Substitutions in a nanobody directed at a bacterial PCP reductase family protein

A phenylalanine near the start of a helix marks the site that this nanobody covers on its target, a bacterial PCP reductase family protein (possibly a single domain of it). All structures and binding changes here are computed by a model that predicts and rates each variant's interface, and none is measured.

Target sequence: MELVRGTLVQQRDPEPAPADVRAAAPVWTAEASQRLERVPEFVRPMARQAIERYATEQGYREITVRVVDEARARYMP

Starting nanobody: QVQLVETGGGLVQPGGSLRLSCTASGFTSKGPLLTWYRQAPGKQRELVAVIDNADGSTNYTDSVRGRFTISRDNTKNMVYLQMNSLKPEDTAVYYCNVGFSTSWGQGTQVTVSS

Predicted starting complex, target first:
């Protein structure tokens, strides 16, 4: 059903997602995806997975540039 | 502060092996990725190996694939790089890191003599 998900993605703290049919993967903004291109190509899939894991642990449903930067800072205090 | 201490470098003949070790301190939680980089004279630092701390998966740049192995020991906060079949082009200062941090240790020199 096309109305299962909202069409609005906003810059706010992601809400924790329960396990659902979408596998609860966080949504990346275009700017966050572009920030990921700064890492070498051969590790981008691993970096993406790691950032998504961080976002899920924090309860974020949306991955913004801020979330990407938080993931980096959290792992390098 | 994050502190990274790389050891195990040295002079080795082509075809030889070395095992690099990295001790990381100042981290309050483990990062999801642990990495090794190298920097040859006059070149930019390049990422050569990565291990995902969560599931143990690894990847390598093509120039070292099949010859280098990254591993970790989380009980000791240690990261290793086993380097086999070394070539003169592997000569560089090697650095470990957590994720893609811009904080660096002093590195350890690996020299493959010709």
């Amino acid at each position: 059903m096309e109305l299962v998900r909202g069409t609005l993605v906003q810059q706010r703290d992601p809400e924790p997602a329960p396990a659902d049919v979408r596998a609860a993967a966080p949504v990346w903004t275009a700017e966050a995806s572009q920030r990921l291109e700064r890492v070498p190509e051969f590790v981008r899939p691993m970096a993406r997975q790691a950032i998504e894991r961080y976002a899920t642990e924090q309860g974020y449903r949306e991955i913004t540039v801020r979330v990407v930067d938080e993931a980096r800072a959290r792992y390098m205090p | 502060q994050v502190q990274l201490v790389e050891t195990g470098g040295g002079l080795v003949q082509p075809g030889g092996s070395l095992r690099l070790s990295c001790t990381a301190s100042g981290f309050t939680s483990k990062g999801p990725l642990l990495t090794w980089y190298r920097q040859a004279p006059g070149k930019q630092r390049e990422l050569v190996a990565v291990i995902d701390n969560a599931d143990g998966s690894t990847n390598y740049t093509d120039s070292v694939r099949g010859r280098f192995t990254i591993s970790r020991d989380n009980t000791k906060n240690m990261v290793y790089l086993q380097m086999n079949s070394l070539k003169p082009e592997d000569t560089a200062v090697y650095y470990c890191n957590v994720g893609f941090s811009t904080s660096w240790g002093q590195g350890t020199q690996v020299t493959v003599s010709s």

Numbering is sequential along each chain and follows no antibody scheme. At the start, binder framework residues Leu47 and Thr61 rest on that phenylalanine, target Phe42, while the three variable loops (CDR1 to CDR3) meet a largely helical surface.

(1) The mutant p.Asp52Gly/p.Asn97Asp replaces CDR2 Asp52, which forms a salt bridge with target Arg53, and CDR3 Asn97, which has no consistent partner. Its predicted classification is affinity-reducing. The model cannot place it reliably, so its contacts are unknown. Loss of the charge pair is a plausible cause, although neither substitution is tested alone.

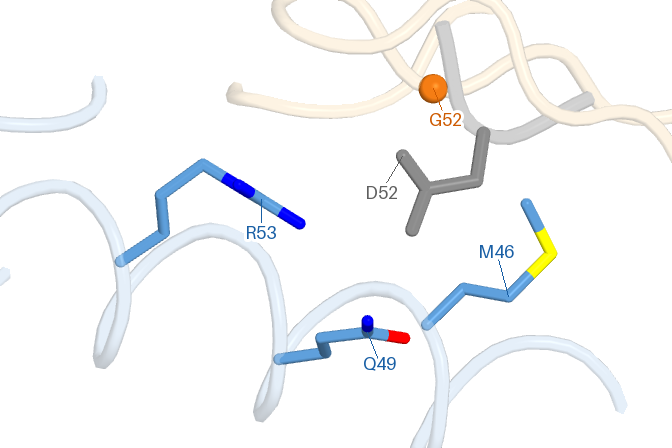
The p.Asp52Gly site, with the old side chain in gray, the new residue in orange, and target Met46, Gln49 and Arg53 in blue. The close-ups each come from a single predicted structure, whose polar contacts are dashed; the text goes by what most predictions agree on, which may be fewer bonds.

(2) In p.Asp52Asn/p.Ala54Ser, the same aspartate becomes a neutral amide, and binder Ala54, which rests against target Arg53, gains a hydroxyl. If these substitutions are made, the binder is expected to bind worse. No dependable complex emerges. Asparagine keeps roughly the shape of aspartate, which suggests that the charge matters, but Ser54 may contribute.

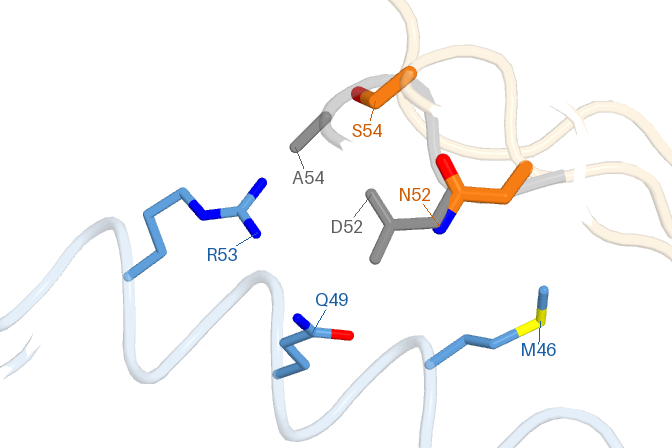
The p.Asp52Asn/p.Ala54Ser sites with target Met46, Gln49 and Arg53.

(3) The substitution p.Ser103Thr adds a methyl group to a CDR3 residue with no lasting target contact. The binder bearing it is predicted to stick about as well as the working design. Thr103 also finds no partner, which probably explains the tolerance, and serine is retained.

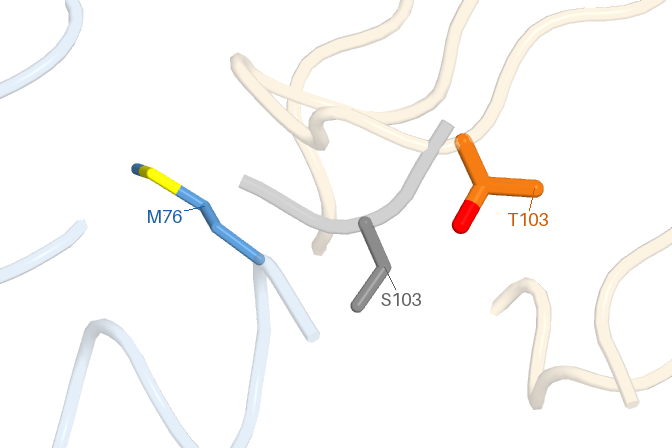
The p.Ser103Thr site with target Met76.

(4) In p.Ile51Val/p.Ser101Val, the outgoing CDR2 isoleucine grazes target Met46 and the CDR3 serine grazes target Met76. The pair probably makes little difference to modelled binding. Val51 stays marginal, while Val101 settles against Met76 and binder Phe100 reaches target Arg72. These added contacts bring no evident benefit, and the pair is not kept.

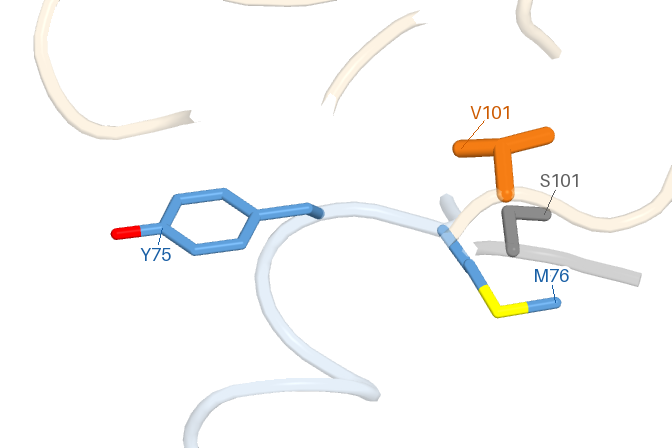
The p.Ser101Val site with target Tyr75 and Met76.

(5) The substitution p.Asp55His replaces a CDR2 carboxylate that only brushes target Gln49. Judged against the working design, it confers diminished predicted binding. The mutant's placement is uncertain. So slight an original contact explains little, and the aspartate may instead support the loop's turn or complement the charge of nearby target Arg53.

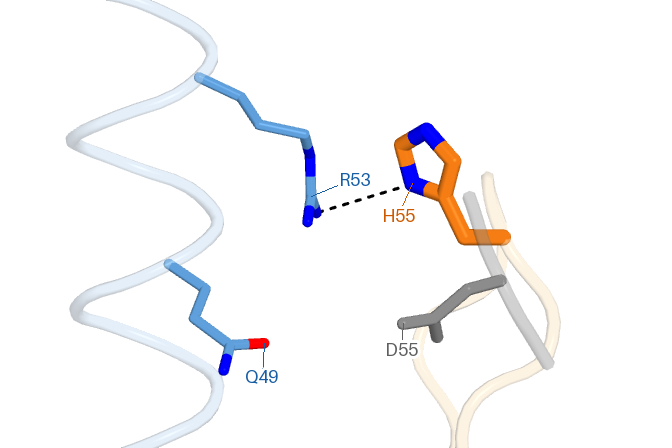
The p.Asp55His site with target Gln49 and Arg53.

(6) In p.Ser57Phe, an aromatic ring replaces a small CDR2 side chain at the edge of target Met46. Computed affinity relative to the working design falls. No clear binding geometry is found, possibly because the ring needs more room than this position offers.

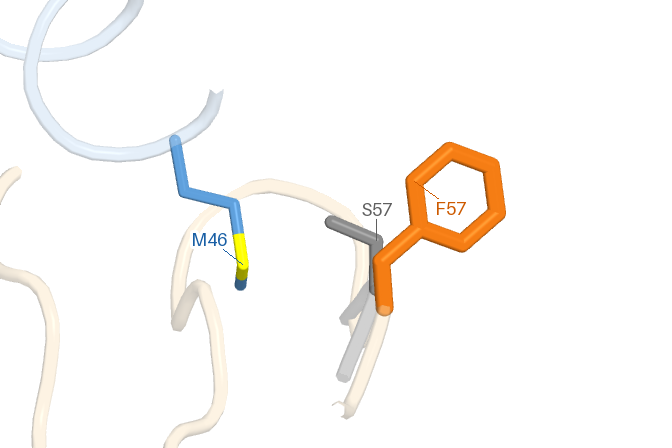
The p.Ser57Phe site with target Met46.

(7) The mutant p.Val50Leu/p.Phe100Tyr enlarges CDR2 Val50, which lies against target Val43 and Met46, and CDR3 Phe100, which also meets Val43. It is classified as affinity-reducing in the prediction. Its contacts cannot be assigned. Leucine may crowd the nonpolar patch, or the tyrosine hydroxyl may be buried without a partner.

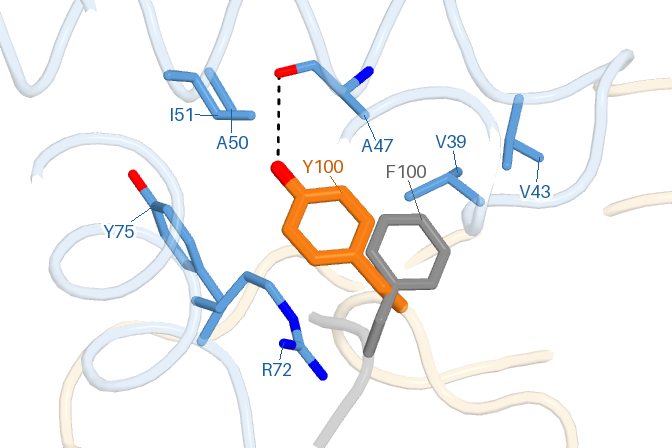
The p.Phe100Tyr site with target Val39, Val43, Ala47, Arg72 and Tyr75 among its neighbours.

(8) In p.Pro32Tyr/p.Asn59Tyr, tyrosines replace CDR1 Pro32, which leans on target Tyr75, and CDR2 Asn59, which contacts target Phe42 and hydrogen-bonds to its backbone. If both are introduced, the binder is predicted to bind worse. The complex is poorly defined. Added bulk at either position, or loss of the hydrogen bond, could be responsible.

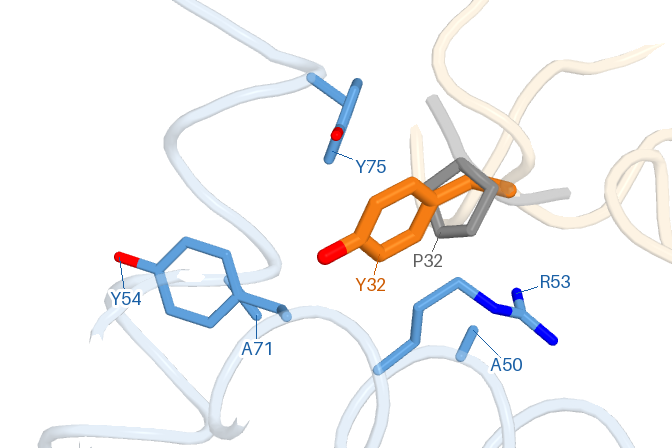
The p.Pro32Tyr site with target Ala50, Arg53, Tyr54, Ala71 and Tyr75.

(9) The substitution p.Ser29Arg places a long cation where CDR1 skims target Arg74 and Tyr75. This binder is expected to stick about as well as the working design. Arg29 holds no stable contact, suggesting that it faces solvent, and binder Ala54 loses its packing against target Arg53. The change is not adopted.

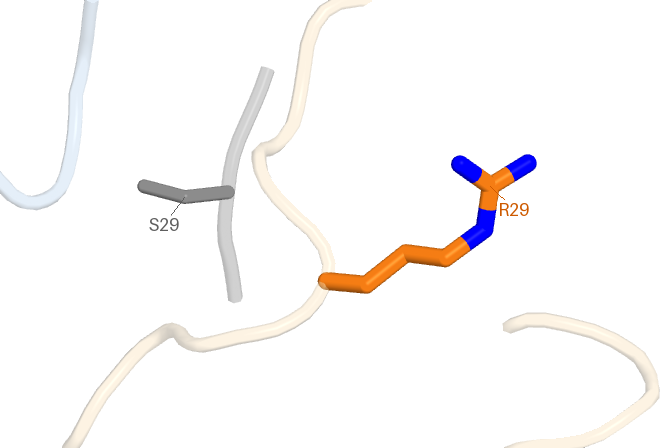
The p.Ser29Arg site, with the old binder superimposed on the new pose and no target residue near enough to draw.

(10) The mutant p.Pro32Arg/p.Leu33Tyr changes the proline beside target Tyr75 and the adjacent CDR1 leucine, which lightly touches target Met46, Ala47 and Ala50. It probably impairs binding, according to the model. No trustworthy arrangement results, and two larger side chains may not fit so close to the target helix.

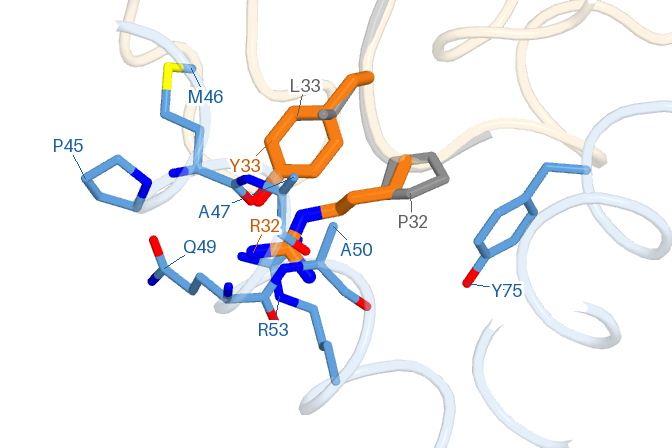
The p.Pro32Arg/p.Leu33Tyr mutant laid onto the earlier pose, near target residues including Met46, Ala47, Ala50, Arg53 and Tyr75.

(11) In p.Ser29Ile/p.Thr58Ser, both outgoing residues are peripheral, Ser29 near target Arg74 and Tyr75 and CDR2 Thr58 near target Met46. Judged against the working design, the pair confers essentially no change in predicted binding. Ile29 has no regular partner, Ser58 still grazes Met46, and binder Ala54 again parts from target Arg53. Neither position appears to bear much load, and the starting sequence remains the working design.

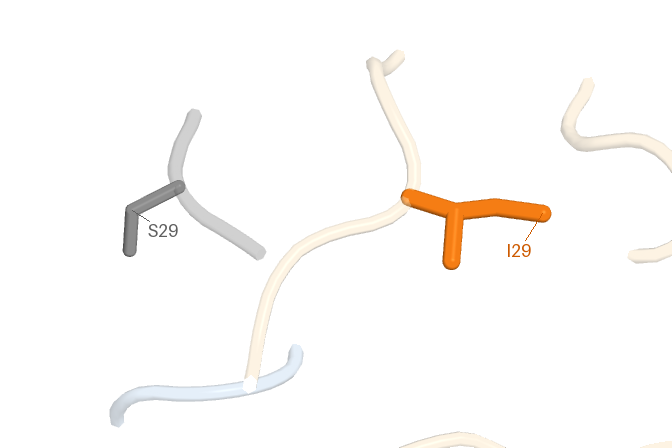
The p.Ser29Ile site, with the old binder superimposed on the new pose and no target residue in drawing range.

(12) The substitution p.Pro32Ala removes the CDR1 ring that leans on target Tyr75. Predicted affinity relative to the working design rises. Ala32 keeps that contact, binder Ser29 joins it on Tyr75, and the backbone of binder Gly31 hydrogen-bonds to target Arg53. A small, less constrained residue probably lets the loop settle closer, consistent with the poorer mutants containing tyrosine or arginine here. Ala32 is carried forward.

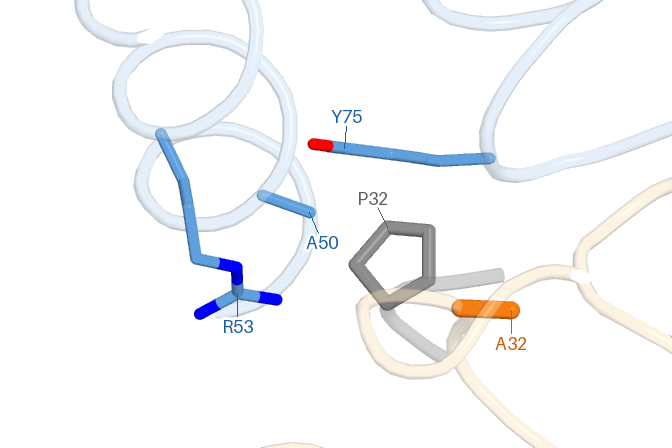
The p.Pro32Ala site with target Ala50, Arg53 and Tyr75.

(13) The mutant p.Ala54Lys lengthens and charges a CDR2 residue that rests on target Arg53. Its predicted classification is affinity-neutral. Lys54 keeps the packing and forms a salt bridge with target Glu57, but brings its positive charge close to Arg53. Attraction and repulsion may cancel, and alanine stays.

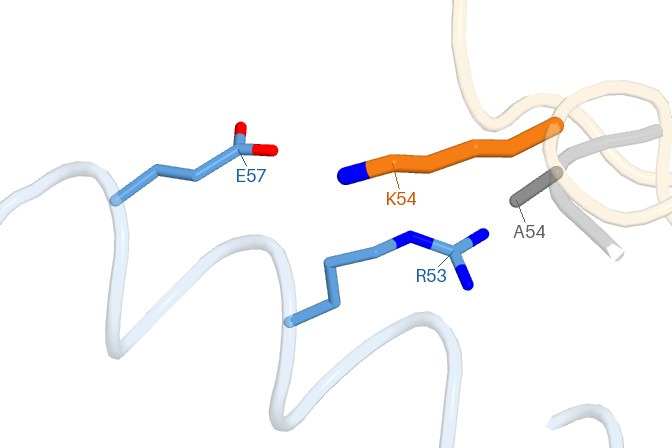
The p.Ala54Lys site with target Arg53 and Glu57.

(14) In p.Phe100Gln, a flexible polar side chain replaces the CDR3 ring, which now sits against target Val39, Val43 and Met76. If this substitution is made, the binder is expected to bind better. Gln100 forms a main-chain hydrogen bond with the backbone of target Ala73. Binder Leu33 makes a similar bond with target Tyr75 and trades target Ala47 for Met76, while binder Thr35 meets target Pro77. Removing the ring may let the target's C-terminal segment lie differently along the loops. Gln100 is kept.

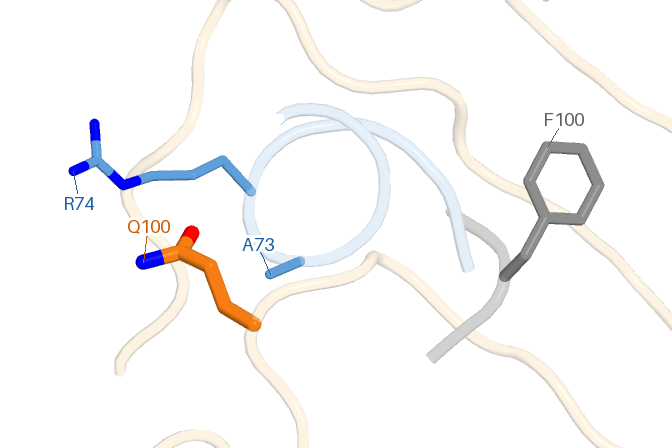
The p.Phe100Gln site with target Ala73 and Arg74, the old binder superimposed on the new pose.

(15) The substitution p.Asp55Pro removes a CDR2 aspartate that, in the current working design, hydrogen-bonds to target Gln49. The binder bearing it is predicted to stick far worse. It cannot be positioned with confidence. Proline cannot supply that side-chain bond and restricts the backbone, so it may also distort the turn.

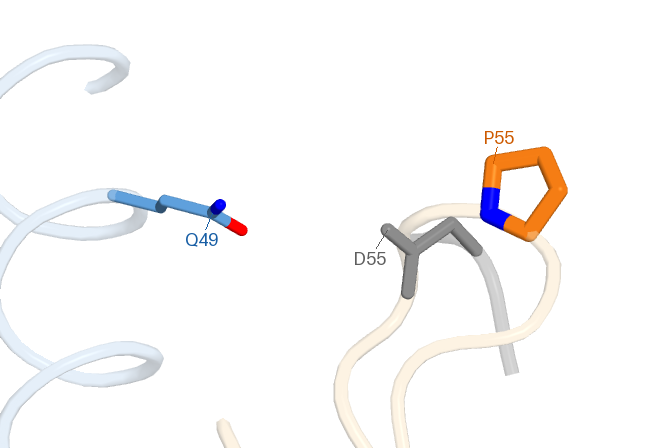
The p.Asp55Pro site with target Gln49.

(16) The mutant p.Gly31Tyr/p.Gly99Lys adds side chains at CDR1 Gly31, whose backbone bonds to target Arg53, and CDR3 Gly99, which just reaches target Pro77. The pair probably improves binding, as modelled. Tyr31 lies against target Tyr75, and Lys99 runs along target Ala73 to Met76. Binder Gln100 gains packing and a backbone hydrogen bond with target Arg72, and the backbone bond to Tyr75 passes from binder Leu33 to Ala32. Binder Ser29 leaves Tyr75, and binder Tyr37 loses a hydrogen bond to Pro77. Fuller coverage of the C-terminal segment may outweigh these losses, although the two contributions cannot be separated. Both substitutions are carried forward.

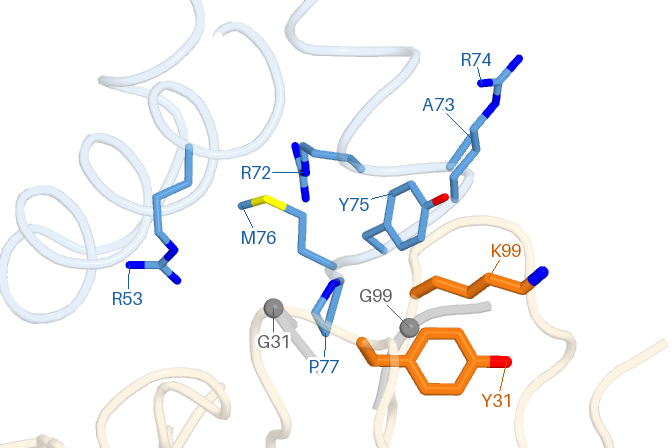
The p.Gly31Tyr/p.Gly99Lys sites with target Arg53 and Arg72 to Pro77.

(17) In p.Asp55Thr, a neutral, branched residue replaces the aspartate, which again only brushes target Gln49. Judged against the working design, it confers greatly diminished predicted binding. Thr55 makes glancing contact with target Arg53, a change too small to explain the loss. Since histidine and proline also fare poorly, the aspartate's charge or its influence on loop shape probably matters.

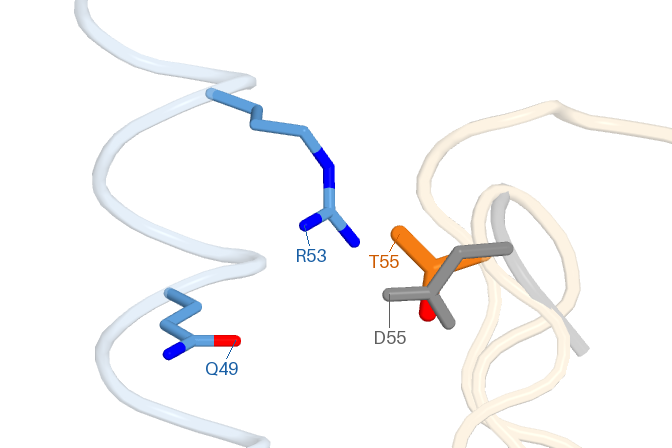
The p.Asp55Thr site with target Gln49 and Arg53.

The best design overall is p.Gly31Tyr/p.Pro32Ala/p.Gly99Lys/p.Phe100Gln. It is predicted to bind far better than the starting nanobody, with a confidently modelled interface.

Final nanobody: QVQLVETGGGLVQPGGSLRLSCTASGFTSKYALLTWYRQAPGKQRELVAVIDNADGSTNYTDSVRGRFTISRDNTKNMVYLQMNSLKPEDTAVYYCNVKQSTSWGQGTQVTVSS

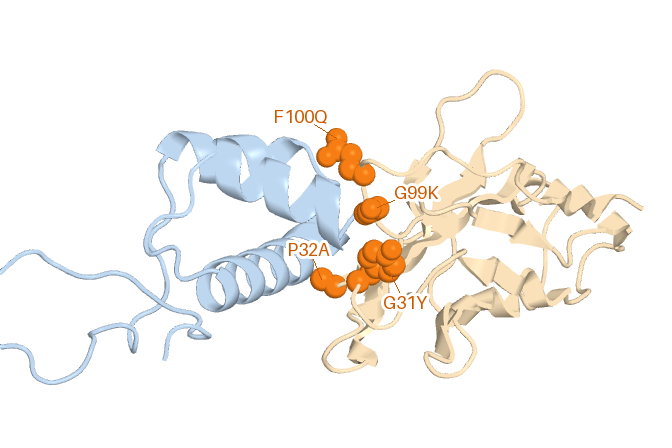
The final complex, with the target in pale blue, the binder in pale orange and the side chains that differ from the start as orange spheres.

The predictions favor a binder that covers three areas of this target. On the nonpolar patch around target Phe42, Val43 and Met46, the best design retains hydrophobic Leu47 and Val50, compact Thr61, and the hydrogen-bonding amide of Asn59. Near target Arg53, the predictions favor aspartate at binder positions 52 and 55, the first for its salt bridge and the second despite little direct contact.

Along target Arg72 to Pro77, where the predicted gains concentrate, they favor a small alanine at binder position 32, glutamine over phenylalanine at 100, and aromatic Tyr31 together with long-chained Lys99, supported by packing from Leu33. Changes tried at binder positions 29, 51, 58, 101 and 103 offer no predicted advantage. The changes to avoid are removal of either CDR2 carboxylate, an aromatic ring at 57 and, on the weaker evidence of paired substitutions, extra bulk at 32, 33, 50, 59 or 100.